# Fitting a nanobody to dihydroneopterin aldolase, one swap at a time

The surface this nanobody covers on an archaeal dihydroneopterin aldolase centers on a helix end and the short strand that follows it, flanked by a second helix and an aromatic loop. Every structure and outcome described here comes from a model's prediction, not from an experiment.

Target sequence: MDIEDRYFKNISSRERVIFEGAITMGALFHQFVGTPVNSENAETLEKSIKEAMELQPCIEEVEVKIDRKMLEEAKSKFNYVSLNGDMLDIRVVSKYADKKAVLRMEYIEELKYPLMYVEDINE

Starting nanobody: QLQLVESGGGLVQAGGSLRLSCTASGSTGNMGWFRQGPGKEREFVAYIFLAIGLTYYADSVKGRFTISRDNAKNTLYLQMNSLKSEDTAVYYCAANTFYPIGEHVWGKGTRVTVSS

Predicted starting complex, target first:
């Protein structure tokens, strides 16, 4: 059975690359938000997230940065804080056929919100 | 309602080993071990991302402790080797939930005492 023919015929390669990037971004957010993090393990976590998510279908590149300043300011009575969206700066590059999409997640100060959006779509 | 039950705690000599277990009553998100020593704040020990098998550790236990999971038994483990008096604490199992996102469900804890 060809899954592409059965479930994806009604969308273009452009639509498909956006879809795959978006569900990967959402999965990354839900998988890793709440993870215990501190300044000692943040770099290891960034690298681990990148490597794990780059193994996903249609994902060419993932870059993750955890804001160290926010991490220090969020100090709790524990030796860690729970990772949240405000601390994350994420870039996902998805590829399907000859299409690429760049998806971003970043904290927008004007909005007080970690915004997810499609930054660019190229061939 | 998700329940987490820890076991395996006890008294052990410094340099010794102990294996903690945590059995979950249902499906969980990612899981970890935390501990609280006498007069101290609760601290992170080890964490595992179940879907991808990624593990990571607090620096104080790296190389000595190993987190793992038996999916068939729905059980999380913490293998603790080369134990030190500083490892004396109540050890808690925690599981991340999808609802609310970022929250953990906690077990009641199991006590580990490391004597010299």
């Amino acid at each position: 059975m060809d899954i592409e023919d059965r479930y994806f015929k009604n969308i273009s390669s452009r639509e498909r690359v956006i879809f795959e990037g978006a569900i990967t971004m959402g999965a990354l957010f839900h998988q890793f938000v709440g993870t215990p993090v501190n300044s000692e393990n943040a770099e290891t976590l960034e690298k681990s997230i990148k490597e794990a998510m780059e193994l996903q279908p249609c994902i060419e590149e993932v870059e993750v940065k955890i804001d160290r300043k926010m991490l220090e300011e969020a100090k709790s009575k524990f030796n860690y804080v729970s990772l949240n969206g405000d601390m994350l700066d994420i870039r996902v590059v998805s590829k399907y056929a000859d299409k690429k999409a760049v998806l971003r997640m970043e904290y927008i100060e004007e909005l007080k919100y970690p915004l997810m959006y499609v930054e660019d779509i190229n061939e | 309602q998700l329940q987490l039950v820890e076991s395996g705690g006890g008294l052990v000599q410094a340099g010794g080993s102990l294996r903690l277990s945590c059995t979950a009553s249902g499906s969980t998100g990612n899981m970890g071990w935390f501990r609280q020593g006498p007069g101290k704040e609760r601290e992170f020990v080890a964490y595992i991302f179940l879907a991808i098998g990624l593990t990571y550790y607090a620096d104080s236990v790296k190389g000595r402790f190993t987190i793992s999971r038996d999916n068939a038994k729905n059980t999380l483990y913490l293998q603790m080797n080369s134990l030190k008096s500083e490892d004396t604490a109540v050890y808690y199992c925690a599981a991340n939930t999808f609802y609310p996102i970022g929250e953990h469900v906690w077990g009641k804890g199991t006590r580990v005492t490391v004597s010299s």

Residues are numbered sequentially along each chain, not by an antibody scheme. Each variant makes one swap in the template, the best design so far.

## 1. Ala51Ser

The binder's Ala51 only grazes target Gln31. True or false: with Ala51Ser, predicted binding falls below the template's.

Result: False; it is about the same. Serine forms a hydrogen bond to Gln31, perhaps merely replacing one to water. Ala51 stays.

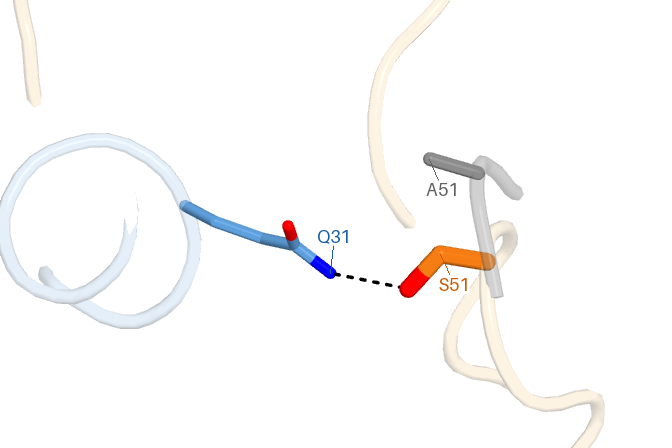
Ala51Ser beside target Gln31, with the old side chain gray, the new one orange and the target blue. Only one of the repeated predictions is pictured each time, with dashes for its possible hydrogen bonds; the text follows the consensus of the predictions, so the two can differ.

## 2. Ala51Gln

Ala51Gln puts a longer polar side chain at the same spot near target Gln31. Is predicted binding worse or better?

Result: Neither, and the template stands. Glutamine makes as little contact as alanine, suggesting a tolerant position at the rim.

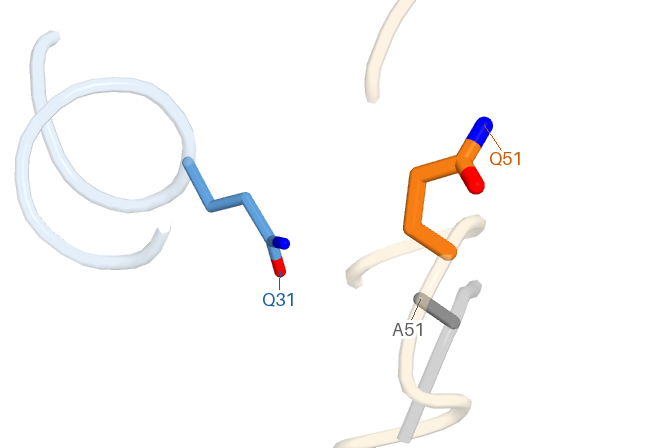
Ala51Gln beside target Gln31.

## 3. Phe98Tyr

The binder's Phe98 brushes target His30. Would you expect Phe98Tyr to loosen the nanobody's hold?

Result: No, the modelled hold is essentially unchanged. Tyrosine skims target His30 and Gln31, probably too lightly to matter. Phe98 stays.

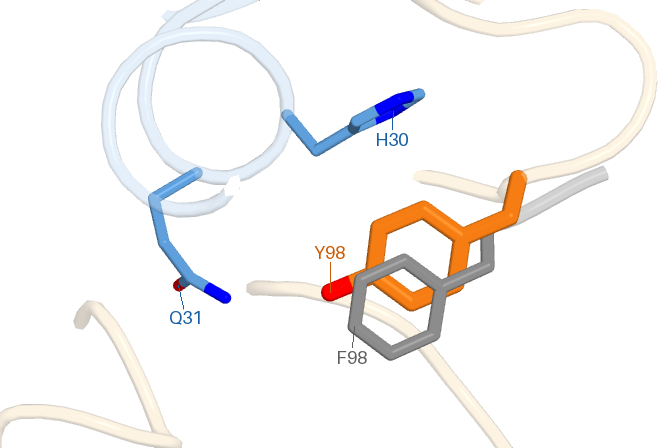
Phe98Tyr with target His30 and Gln31.

## 4. Gly29Leu

The binder's Gly29 makes no lasting contact with the target. Following Gly29Leu, how does the variant compare with the template?

Result: It is predicted to bind better and becomes the template. Leucine rests against target Gln31, plausibly burying surface that glycine cannot reach. It may also stiffen the binder's loop.

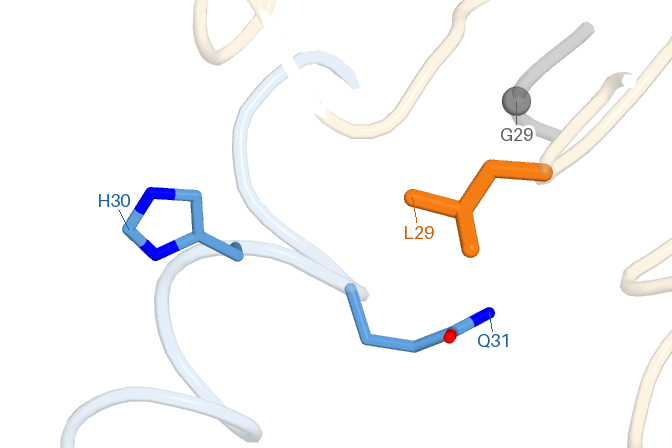
Gly29Leu with target His30 and Gln31.

## 5. Leu54Ile

The binder's Leu54 lies against Ser48 on the target's flanking helix. Does Leu54Ile count as a gain-of-binding swap?

Result: No, its computed effect is neutral. Isoleucine keeps the Ser48 contact, so the branching point seems unimportant here. Leu54 stays.

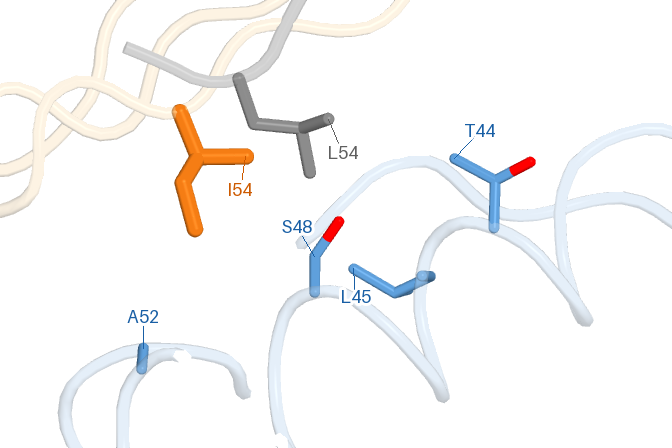
Leu54Ile with target Thr44, Leu45, Ser48 and Ala52.

## 6. Asn30Tyr

The binder's Asn30 forms hydrogen bonds to both the backbone and side chain of target Gln31. True or false: with Asn30Tyr, predicted binding no longer matches the template's.

Result: True; it is far worse, and Asn30 stays. The variant cannot be placed reliably on the target. Tyrosine is probably too bulky to reproduce the small amide's bonds.

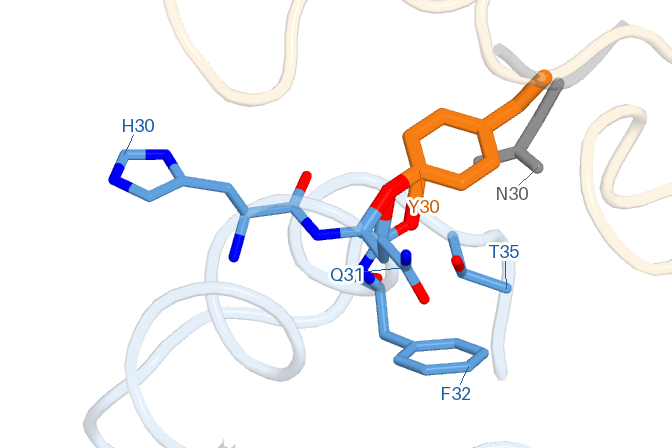
Asn30Tyr with target His30, Gln31, Phe32 and Thr35.

## 7. Phe49Leu

In the template, the binder's Phe49 presses against target Phe32, Thr35 and Leu45. Is predicted binding worse or better with Phe49Leu?

Result: Better, and the swap is kept. Leucine retains Phe32 and Thr35, while binder Tyr56 trades Thr35 for Leu45. Target Gln31 loses its packing with binder Leu29 and its side-chain bond to binder Asn30. The smaller leucine may simply fit more comfortably, outweighing those losses.

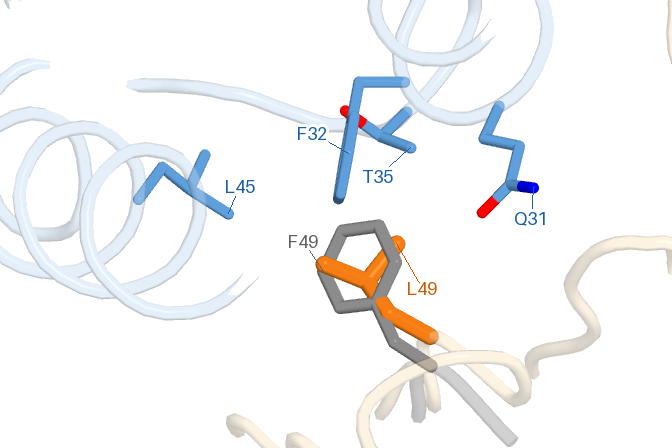
Phe49Leu with target Gln31, Phe32, Thr35 and Leu45.

## 8. Tyr56Leu

The binder's Tyr56 sits against target Pro36, Asn41 and Leu45, with a hydrogen bond to the Pro36 backbone. Would you expect Tyr56Leu to loosen the hold?

Result: No, it tightens the predicted hold and joins the template. Leucine only brushes target Thr35, Pro36 and Asn41, so its own contacts do not explain the gain. Binder His104 now meets target Gly34, hinting that the nanobody settles differently against the strand.

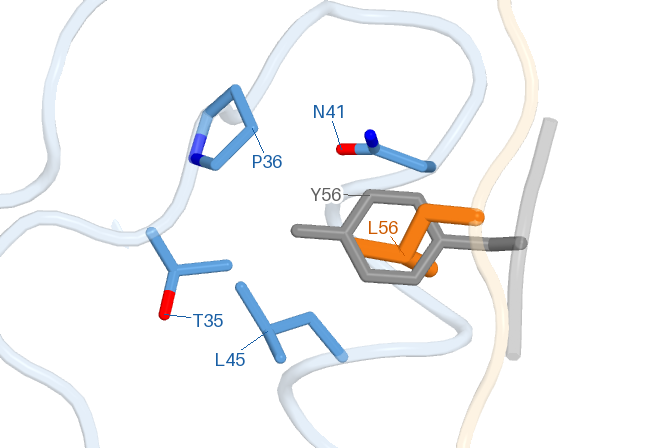
Tyr56Leu with target Thr35, Pro36, Asn41 and Leu45.

## 9. Asn30Tyr

The binder's Asn30 now bonds only to the backbone of target Gln31. Following Asn30Tyr in this setting, how does the variant compare with the template?

Result: It is predicted to bind far worse, again with no dependable placement, and is dropped. The remaining backbone bond, or the limited room around it, seems to matter.

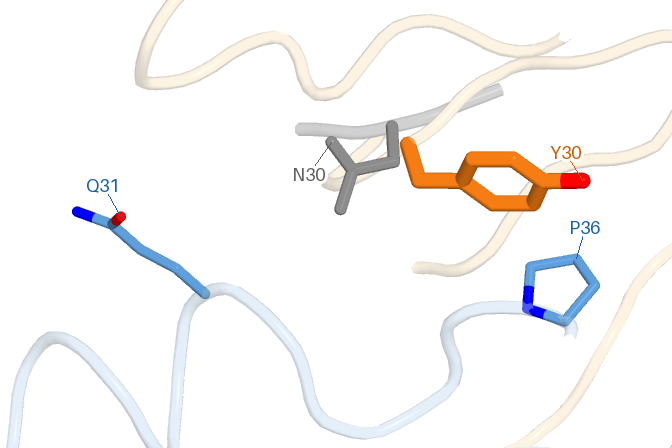
Asn30Tyr with target Gln31 and Pro36.

## 10. Ile101Ala

The binder's Ile101 nestles against target Phe29, His30 and Val33. Should Ile101Ala be considered a gain-of-binding swap?

Result: No, predicted binding is about level, and Ile101 stays. Alanine keeps only His30, while binder Ile52 picks up target Ser48. Either that compensates, or the lost contacts contribute little.

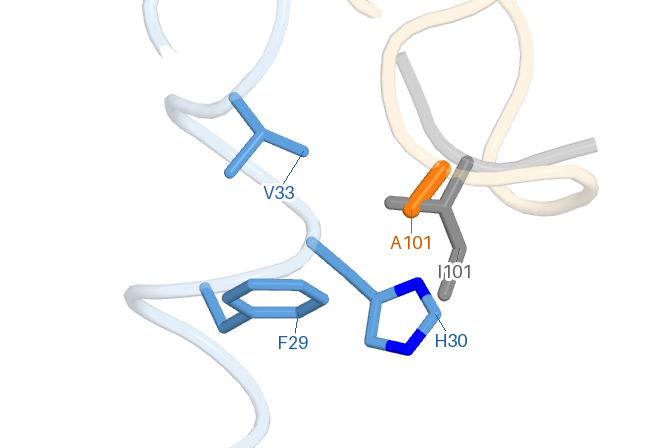
Ile101Ala with target Phe29, His30 and Val33.

## 11. Leu49Tyr

The binder's Leu49 contacts target Phe32 and Thr35. True or false: with Leu49Tyr, the nanobody is expected to bind less well than the template.

Result: True, so Leu49 stays. Tyrosine adds contact with target Leu45 and a hydrogen bond to Thr35, and binder Asn30 regains its second bond to target Gln31. However, binder His104 loses its packing on target Gly34. Like phenylalanine, tyrosine may be too large here.

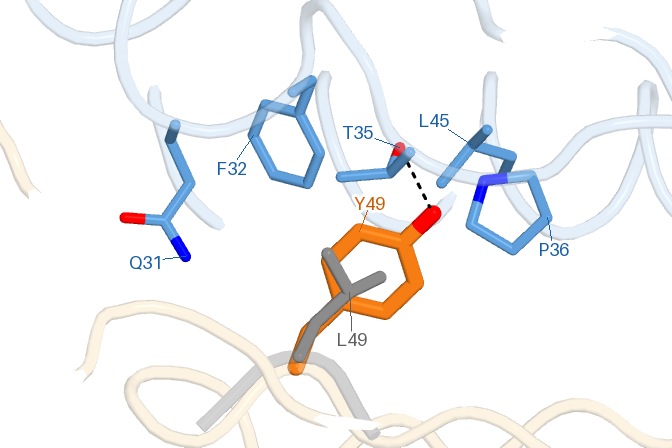
Leu49Tyr with target Gln31, Phe32, Thr35, Pro36 and Leu45.

## 12. His104Leu

The binder's His104 rests on Gly34 in the target's strand. Is modelled binding worse or better with His104Leu?

Result: Worse, and His104 stays. Leucine hardly reaches Gly34, though binder Ile52 gains target Ser48. Glycine leaves the backbone exposed, and a flat ring probably covers it better than a branched chain.

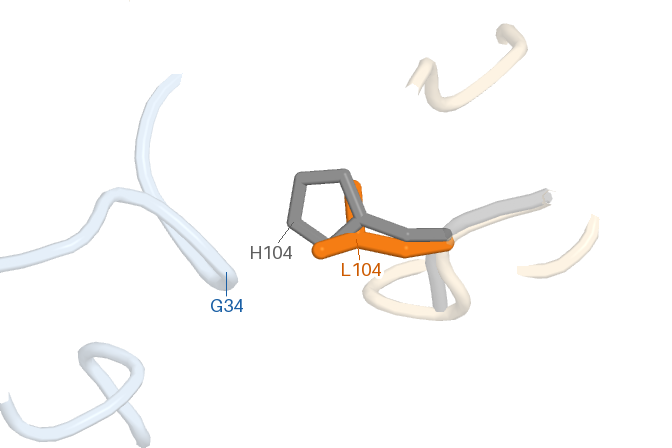
His104Leu beside target Gly34.

## 13. Gly102Ile

The binder's Gly102 lightly touches target Val33 and Gly34. Would you expect Gly102Ile to weaken the nanobody's grip?

Result: Yes, the predicted grip loosens, and Gly102 stays. Isoleucine merely grazes Val33, while binder Ile101 and His104 lose their packing on Val33 and Gly34, respectively. The loop may need glycine's small size or flexibility to seat these neighbors.

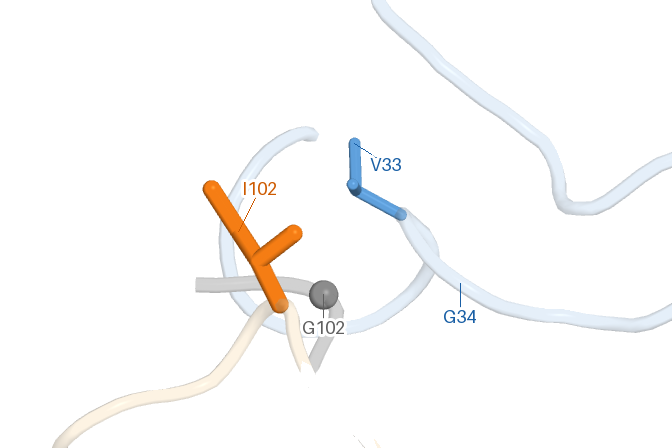
Gly102Ile with target Val33 and Gly34.

## 14. Tyr47His

The binder's Tyr47 spans target Thr35 and Pro36. Following Tyr47His, how does binding compare with the template's?

Result: It is predicted to be worse, so Tyr47 stays. Histidine keeps Pro36 but loses Thr35, suggesting that the smaller, more polar ring covers too little. A new hydrogen bond from binder His104 to the target's Gly34 backbone does not make up for it.

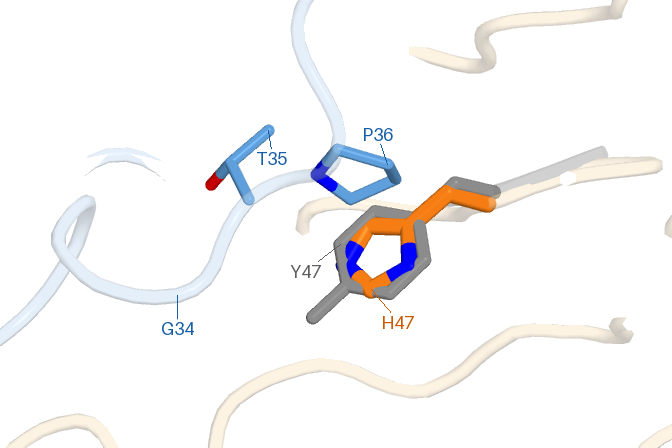
Tyr47His with target Gly34, Thr35 and Pro36.

## 15. Tyr47Leu

Tyr47Leu replaces that same ring over target Thr35 and Pro36 with an aliphatic side chain. Is this a gain-of-binding variant?

Result: No, it shows a large predicted loss and is dropped. Leucine keeps only Thr35, and the nanobody shifts. Binder Phe44 loses target Pro36 and its backbone bond to Asn79, while binder Arg42 takes over from Glu41 at target Phe78 and also engages Tyr80. Tyrosine's ring likely helps set the whole binder's orientation.

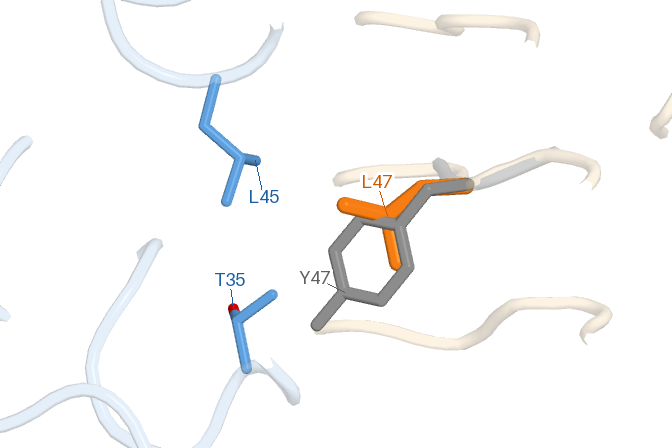
Tyr47Leu with target Thr35 and Leu45, the old binder overlaid on the new pose.

## 16. Phe98Asn

The binder's Phe98 still just skims target His30. True or false: with Phe98Asn, computed binding drops below the template's.

Result: False; it is comparable, and the template stands. Asparagine also skims His30, and binder Asn96 gains a hydrogen bond to the target's Val33 backbone. Position 98 appears to contribute little.

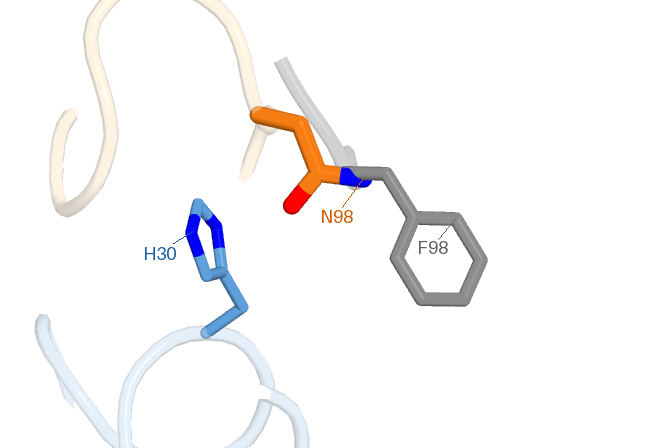
Phe98Asn beside target His30.

## What this target wants from a binder

The best design carries Gly29Leu, Phe49Leu and Tyr56Leu. It is predicted to bind far better than the starting nanobody, with a confidently modelled interface.

Final sequence: QLQLVESGGGLVQAGGSLRLSCTASGSTLNMGWFRQGPGKEREFVAYILLAIGLTLYADSVKGRFTISRDNAKNTLYLQMNSLKSEDTAVYYCAANTFYPIGEHVWGKGTRVTVSS

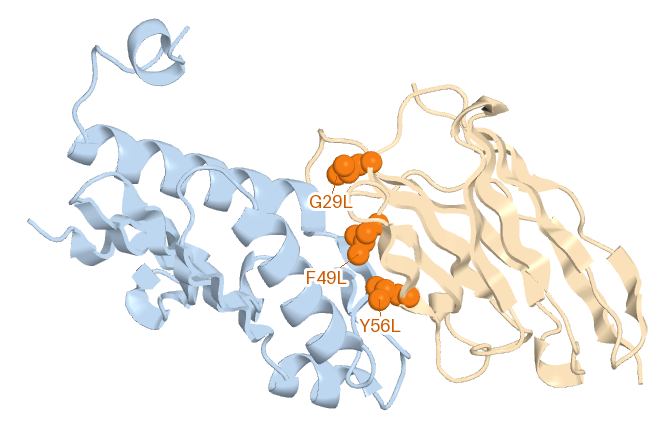
The final complex, with the target pale blue, the binder pale orange and the side chains that differ from the start as orange spheres.

The predictions favor rings over the target's strand: binder Tyr47 across Thr35 and Pro36, and binder His104 on Gly34, with glycine kept at binder position 102. At the helix end, they favor the binder's compact Asn30, bonded to the backbone of target Gln31. Binder Phe34 and Phe44 also cover target Pro36 and Tyr80, though no swap tests them.

Leucine is favored over the aromatics tried at binder positions 49 and 56. It also beats glycine at 29, although that contact does not persist in the final model. Positions 51, 54, 98 and 101 tolerate the swaps tried without benefit.

The predictions argue against tyrosine at 30, large rings at 49, bulk at 102, and giving up Tyr47 or His104. On this surface, fit appears to count for more than extra hydrogen bonds.